# Designing a Minibinder for a Sensor Histidine Kinase

The starting design was a minibinder of 65 residues with three helices, set against a largely helical site on a HAMP domain-containing sensor histidine kinase from Bacillaceae. All structures and binding outcomes described here were computed, not measured.

Target sequence: MKKEYIETIKNSAGRLKILLEDFFELSIIEQADYPLKMEIVKFNSLIIEALFGFYEEFNRRNIEPEIHIPDNDIMIMVDPSAVKRVVENLVINTIRYSTGDVTIHLRRINSVVQLKISNSVHQLSKQEVNLMFDRFYKADQTRTGSGTGLGLSIAKSLMEKMDGIIYAELKDNQLTMICEWESKYS

Starting binder sequence: MTKEEKIKMVKHPKGLEILLEEAKESLELMQEAEEENGVSEELYEMVKDMKEIIKVIEKPIAEYN

Computed backbone of the complex, before any changes:
């Protein structure tokens, strides 16, 4: 009993800490003068670098992602740190909810650069997909014990600061999260 | 930055309300533990810290209303 309630107290305090840090980060990002450091980057390399940071976690979870990144250079104006933060938050979500099948596609479609991350999921409703980027819905999930913070909401705010979009689709128990940036460079 | 400074930077009234509810729930757990098991030095400090966090959160909530 003593050990059990101490752990329960620490878990509750831990959820508070996560929510505070994430709401603070969202508030900073949403400031009108949030200092984006936009640079022309080789997006292929940026995405590869970001995904490589998760190599051990993929292995630990027995996930072997199918990664499709084209050989030809995709040059784009973005904030590299913001993109890495977006990818980090998407991959953490994918690892948490994946049933094992993970596919990552980077492609250029005319002037749009698109990153897709797809995974099989067990029980995910259309309503849940529609709310997965909502900070208050995710805060309630985190409070009630099933969530791990506001990472997808943070990813959405960062995408919007870079004038990109993020959305998700659910089809046949496959969740696909899509990030899109408008590119002026080839 | 301190927790107090971060809380003051949170610009989401509903977010502050959610933080408050979680903090109050944590305090209830701590106080229940004090009633059942007595006060320890660790538990006393946790209660004190959580009460201060609650006061810090409540101030900007009052200002939004």
């Amino acid at each position: 009993m003593k050990k059990e309630y101490i752990e329960t107290i620490k878990n509750s305090a831990g959820r508070l800490k996560i929510l505070l840090e994430d709401f603070f980060e969202l508030s900073i990002i949403e400031q009108a003068d949030y200092p984006l450091k936009m640079e022309i980057v080789k997006f292929n390399s940026l995405i590869i670098e970001a995904l490589f940071g998760f190599y051990e976690e993929f292995n630990r979870r027995n996930i072997e992602p199918e990664i499709h990144i084209p050989d030809n250079d995709i040059m784009i104006m973005v904030d590299p740190s913001a993109v890495k933060r977006v990818v980090e938050n998407l991959v953490i979500n994918t690892i948490r909810y994946s049933t094992g099948d993970v596919t990552i596609h980077l492609r250029r479609i005319n002037s749009v650069v698109q990153l897709k991350i797809s995974n099989s999921v067990h029980q995910l409703s259309k309503q849940e997909v529609n709310l997965m980027f909502d900070r208050f819905y995710k805060a309630d999930q985190t409070r009630t014990g099933s969530g791990t913070g506001l990472g997808l909401s943070i990813a959405k705010s960062l995408m919007e600061k870079m004038d990109g979009i993020i959305y998700a689709e659910l089809k046949d128990n496959q969740l696909t999260m899509i990030c899109e940036w408008e590119s002026k460079y080839s | 930055m301190t927790k107090e400074e971060k809380i003051k930077m949170v610009k989401h009234p509903k977010g502050l309300e959610i933080l408050l509810e979680e903090a109050k729930e944590s305090l209830e757990l701590m106080q229940e533990a004090e009633e059942e098991n007595g006060v320890s030095e660790e538990l006393y400090e946790m209660v004190k810290d959580m009460k201060e966090i609650i006061k810090v959160i409540e101030k900007p909530i009052a200002e939004y209303n």

The binder's first helix and the following loop lay over the target's Leu20, Phe23 and Phe24. Its second helix ran from the target's Phe136 and Arg143 past Leu16 and Ser12 to Tyr5, while its third touched the target's Ile9 and Leu16.

## Trial 1: G15A

Binder Gly15, in the second helix, barely reached the target's Phe23 and Phe136. The change G15A strengthened predicted binding and was carried forward.

Ala15 packed against target Phe23, although the binder's Lys11 and His12 each lost a hydrogen bond. The added methyl group probably filled a small hydrophobic gap, and alanine also favors a helix more than glycine does.

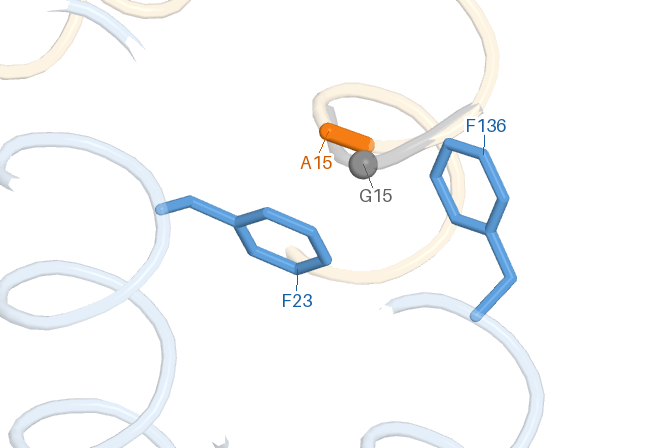
G15A beside target Phe23 and Phe136, with the old residue in gray, the new one in orange and the target's residues in blue. The close-ups each come from a single predicted structure, whose polar contacts are dashed; only those that persist from model to model count as bonds in the text.

## Trial 2: E22Q

Binder Glu22, in the second helix, formed salt bridges with the target's Arg15 and Arg143 and packed against Leu16. In the calculations, E22Q appeared to boost binding, and it joined G15A in the best design so far.

Gln22 hydrogen-bonded to target Arg143 and to both the side chain and backbone of Ser12, while packing against Arg15, Leu16 and Arg143. An amide can donate as well as accept hydrogen bonds, which may have outweighed the lost salt bridges.

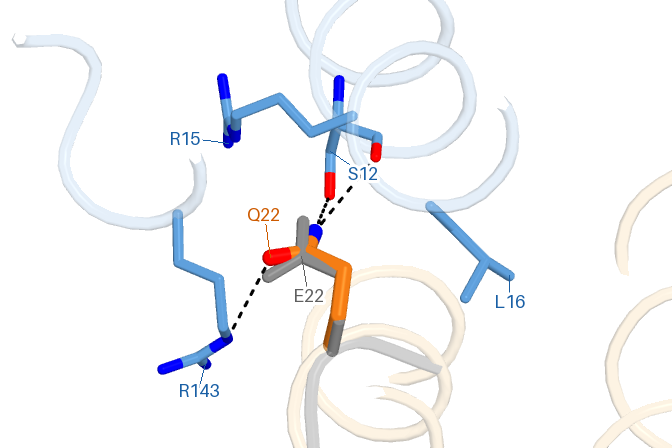
E22Q among target Ser12, Arg15, Leu16 and Arg143.

## Trial 3: V10F

V10F enlarged a binder loop residue that rested on the target's Phe23 and Phe24. Between the variant and the best design so far, the latter was by far the better predicted binder.

Phe10 additionally reached target Leu20, but the binder's Lys6, Met9 and His12 each lost a contact. The ring probably crowded its neighbors out of position.

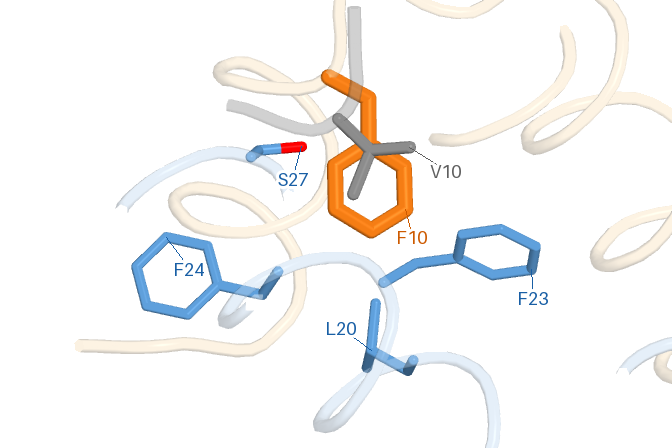
V10F with target Leu20, Phe23, Phe24 and Ser27.

## Trial 4: S40Y

Ser40, in a binder loop, only grazed the target's Met1. With S40Y, predicted affinity was neither gained nor lost, and serine stayed.

Tyr40 did pack against that methionine, but a contact with a probably mobile chain end may be worth little.

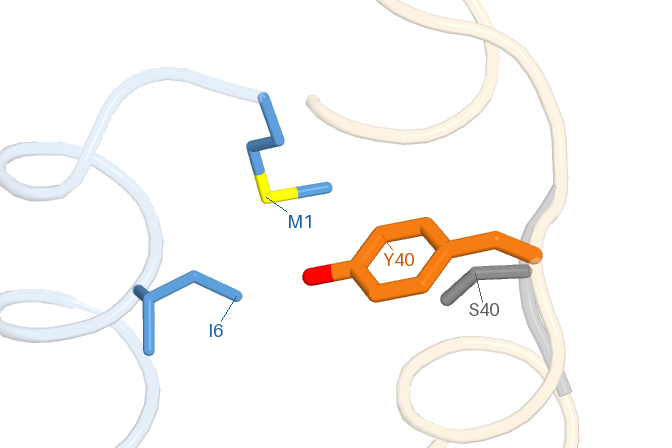
S40Y near target Met1 and Ile6.

## Trial 5: L43Q

Binder Leu43, in the third helix, made slight contact with the target's Ile9. L43Q greatly weakened predicted binding and was discarded.

Gln43 found no stable contact with the target, and the binder's distant Lys3 and Ile18 lost packing. The leucine may have supported the binder's own fold, since its small direct contact hardly explains the result.

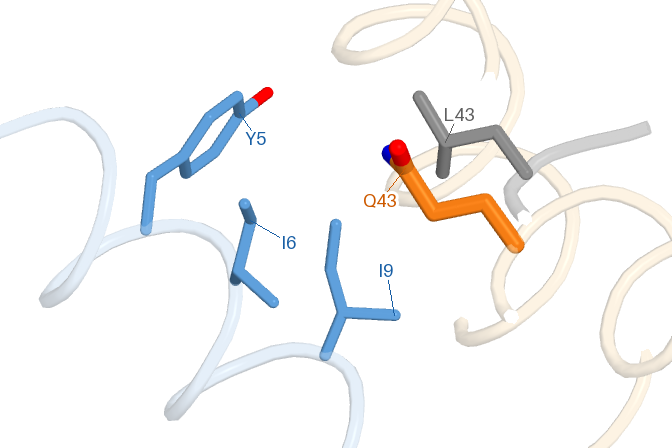
L43Q near target Tyr5, Ile6 and Ile9.

## Trial 6: I7V

Binder Ile7, in the first helix, lay against the target's Leu20. In the models, I7V appeared to be neutral for binding and was not kept.

Val7 preserved the contact, suggesting that isoleucine's extra carbon was dispensable.

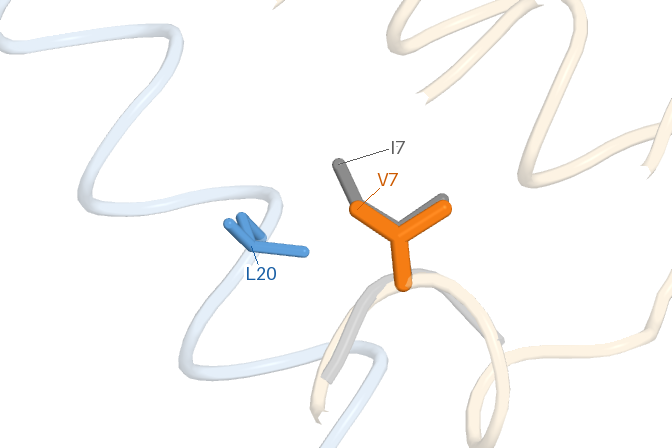
I7V beside target Leu20.

## Trial 7: K6Y

K6Y replaced a lysine in the binder's first helix that packed against the target's Glu21 and Phe24 and formed a salt bridge with the glutamate. The best design so far was predicted to bind much better than this variant.

Tyr6 retained only the Phe24 contact, and the binder's Lys3 and Ile7 came away from target Leu20. Losing the charge pair probably loosened this helix's hold.

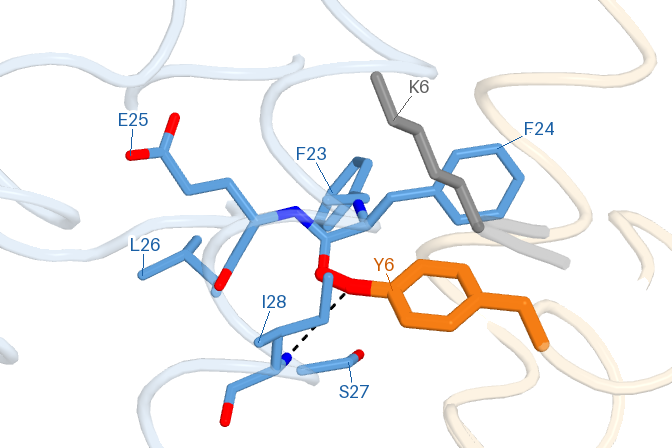
K6Y with target Phe23, Phe24, Ser27 and Ile28, the old binder being superimposed on the new pose.

## Trial 8: K6L

K6L put an aliphatic side chain in place of the same lysine, again removing the charge that paired with target Glu21. As a result, much predicted affinity was lost, and lysine remained.

Leu6 packed against the target's Leu20 and Phe24, with no contacts lost elsewhere. Both replacements kept hydrophobic contact but lacked the salt bridge, which points to the charge as the important feature.

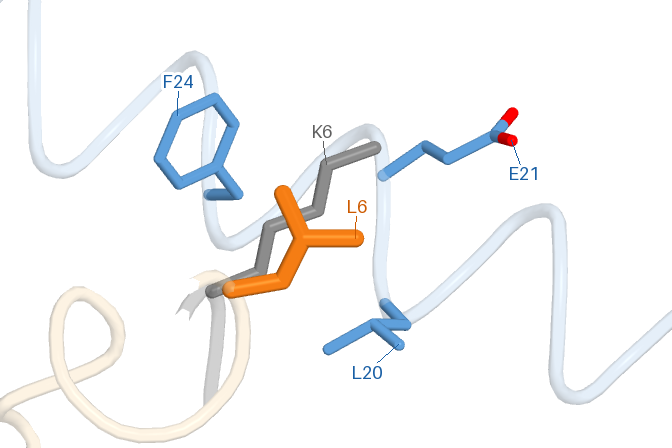
K6L with target Leu20, Glu21 and Phe24.

## Trial 9: Q22R

Binder Gln22 linked the target's Ser12 and Arg143 through hydrogen bonds. Q22R weakened predicted binding and was set aside.

Arg22 bonded instead to target Ala139 and Thr142, bringing its positive charge close to Arg143. The binder's Leu19 and Ala23 also lost contact with target Leu16. Charge repulsion and the loss of this residue's bonds to Ser12 were the likely costs.

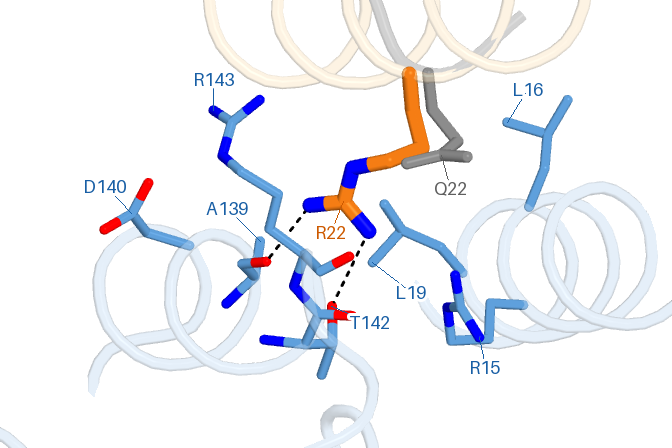
Q22R with target Arg15, Leu16, Ala139, Thr142 and Arg143.

## Trial 10: E25D

Binder Glu25, in the second helix, formed a salt bridge with the target's Arg143. According to the predictions, E25D had little effect on binding, so glutamate stayed.

The shorter Asp25 still made the salt bridge, so either length of acid seemed to fit.

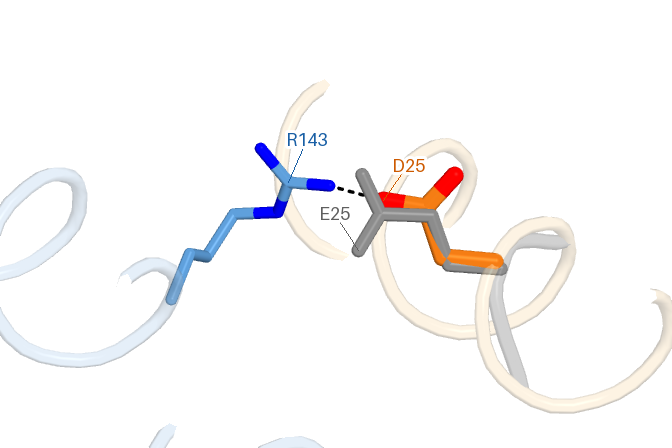
E25D beside target Arg143.

## Trial 11: E21D

E21D shortened another acid in the binder's second helix, one that packed against target Arg143 and paired with its charge. Neither the variant nor the best design so far was the clearly better predicted binder, and the change was dropped.

Asp21 made only a backbone hydrogen bond with the arginine. The salt bridge was apparently dispensable, perhaps because binder Glu25 offered another.

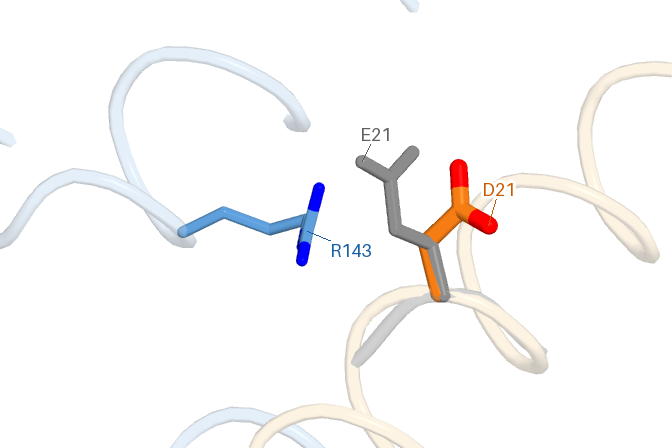
E21D beside target Arg143.

## Trial 12: A15E

Binder Ala15 sat against the target's Phe23. With A15E, predicted affinity fell sharply, and alanine was retained.

The variant could not be placed on the target with confidence, so its contacts were uncertain. A larger, charged side chain would plausibly fit poorly into a hydrophobic spot that suited a methyl group.

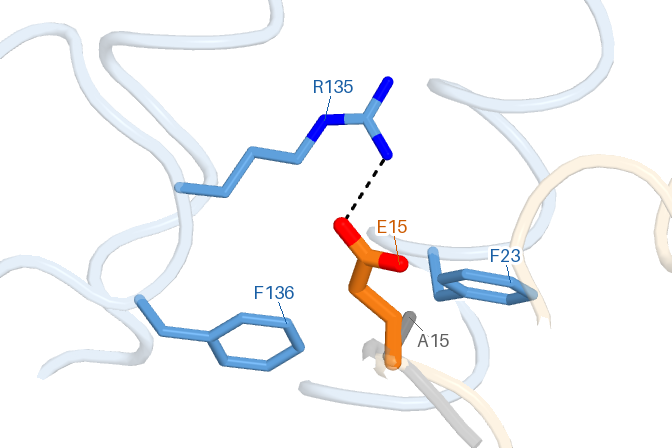
A15E near target Phe23, Arg135 and Phe136.

## Trial 13: K14R

Binder Lys14, in the second helix, leaned on the target's Phe136. K14R left predicted binding essentially as it was and was not adopted.

Arg14 made the same contact, probably because both side chains offer a long hydrocarbon stem to the ring.

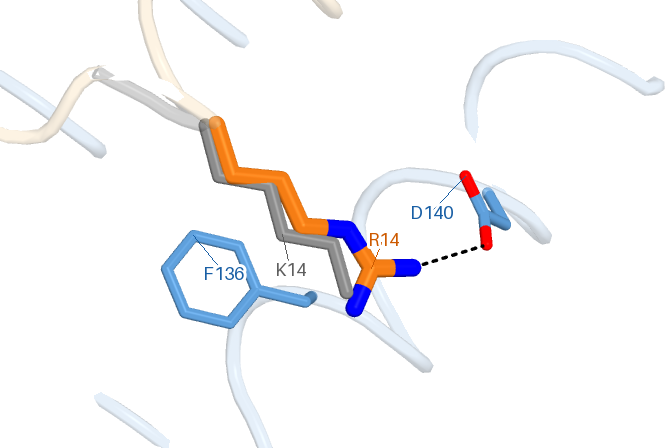
K14R with target Phe136 and Asp140.

## Trial 14: E25V

E25V removed the charge with which binder Glu25 paired with target Arg143. The change appeared neutral for computed binding and was not carried forward.

Val25 scarcely touched the target's Ser12 and Arg143. Since glutamate, aspartate and valine fared alike, this salt bridge probably contributed little, at least with binder Glu21 present.

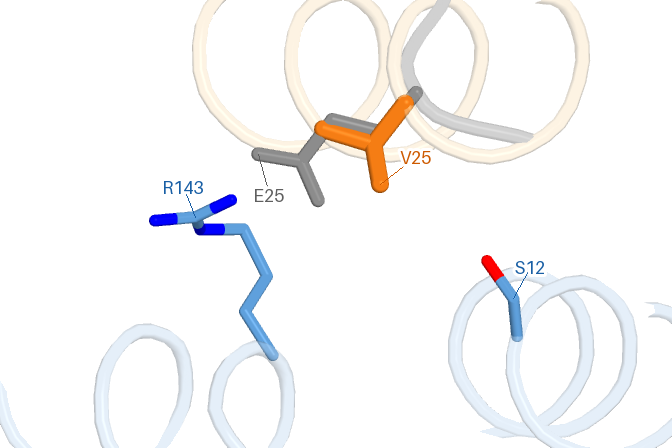
E25V near target Ser12 and Arg143.

## Trial 15: S26I

Binder Ser26, in the second helix, hydrogen-bonded to the side chain and backbone of the target's Ser12. Of the S26I variant and the best design so far, the variant was the poorer predicted binder, and it was rejected.

Ile26 packed against target Ser12 and Leu16, but both hydrogen bonds disappeared, and the binder's Lys3 and Ile18 lost contacts. Hydrophobic bulk seemed a poor substitute for a small, well-placed hydroxyl.

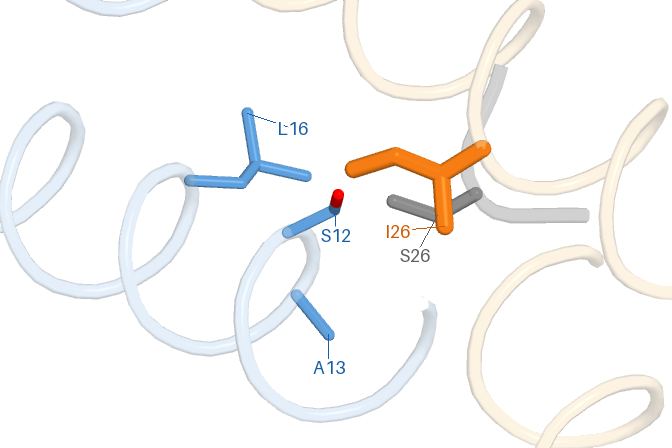
S26I with target Ser12, Ala13 and Leu16.

## Trial 16: M9Q

Binder Met9, in the first helix, packed against the target's Phe24 and made a backbone hydrogen bond with Ser27. M9Q brought no clear gain or loss of predicted affinity, and methionine stayed.

Gln9 kept both interactions, presumably because it is similar in length and a backbone bond needs no particular side chain.

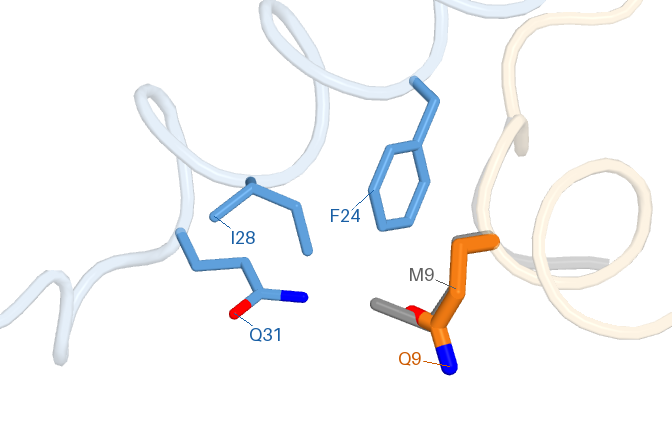
M9Q with target Phe24, Ile28 and Gln31.

## Trial 17: Q22Y

Q22Y placed an aromatic ring where binder Gln22 had bonded to the target's Ser12 and Arg143. The change severely weakened predicted binding and was discarded.

Tyr22 packed widely and hydrogen-bonded to target Arg15 and the Ser12 backbone, but lost the bonds to the side chains of Ser12 and Arg143. The binder's Ile18 and Leu19 also lost packing, suggesting that the ring was too bulky.

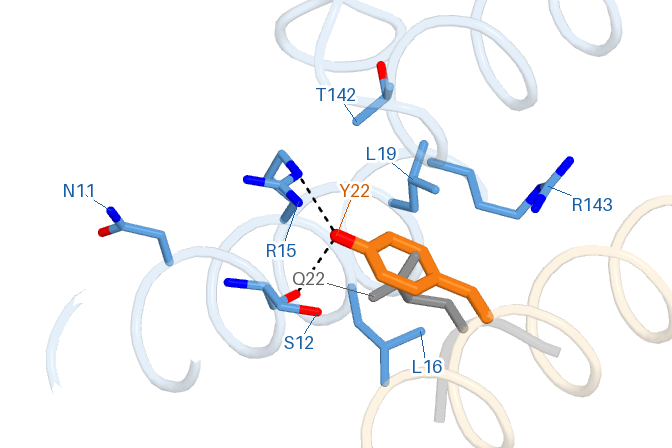
Q22Y with target Ser12, Arg15, Leu16, Leu19 and Arg143.

## The resulting design

The best design overall carried G15A and E22Q. It was predicted to bind far better than the starting design, with a confidently modelled interface.

Final binder sequence: MTKEEKIKMVKHPKALEILLEQAKESLELMQEAEEENGVSEELYEMVKDMKEIIKVIEKPIAEYN

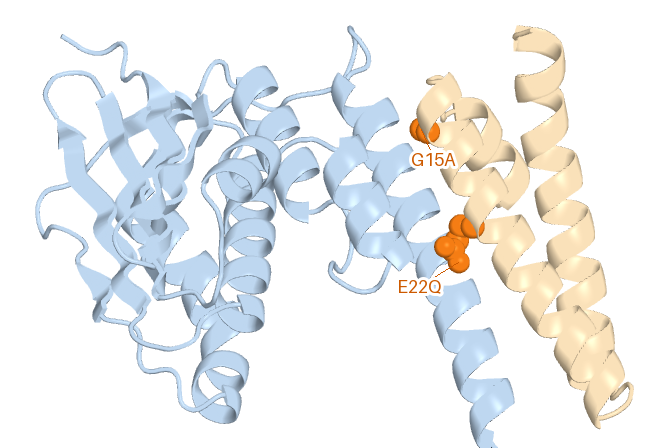
The final complex, with the target in pale blue, the binder in pale orange and the side chains changed by G15A and E22Q as orange spheres.

## What this target wants from a binder

The predictions favor close hydrophobic packing over the target's Leu16, Leu20, Phe23 and Phe24. The binder supplied this with a small alanine at position 15 and valine at 10, alongside Ile7, Ile18 and Leu19, the last two of which were never varied. Leucine was preferred to glutamine at binder position 43, possibly to support the fold.

Among polar contacts, the models favor a lysine at binder position 6 facing target Glu21, a glutamine at 22 bridging target Ser12 and Arg143, and a serine at 26 also bonding to Ser12. Binder positions 7, 9, 14, 21, 25 and 40 tolerated the single changes tried, without benefit.

The predictions argue against large side chains at binder positions 10, 22 and 26, an acid at 15, a positive charge at 22, and trading the charge at 6 for hydrophobic contact. Added packing did not help when it displaced the contacts around it.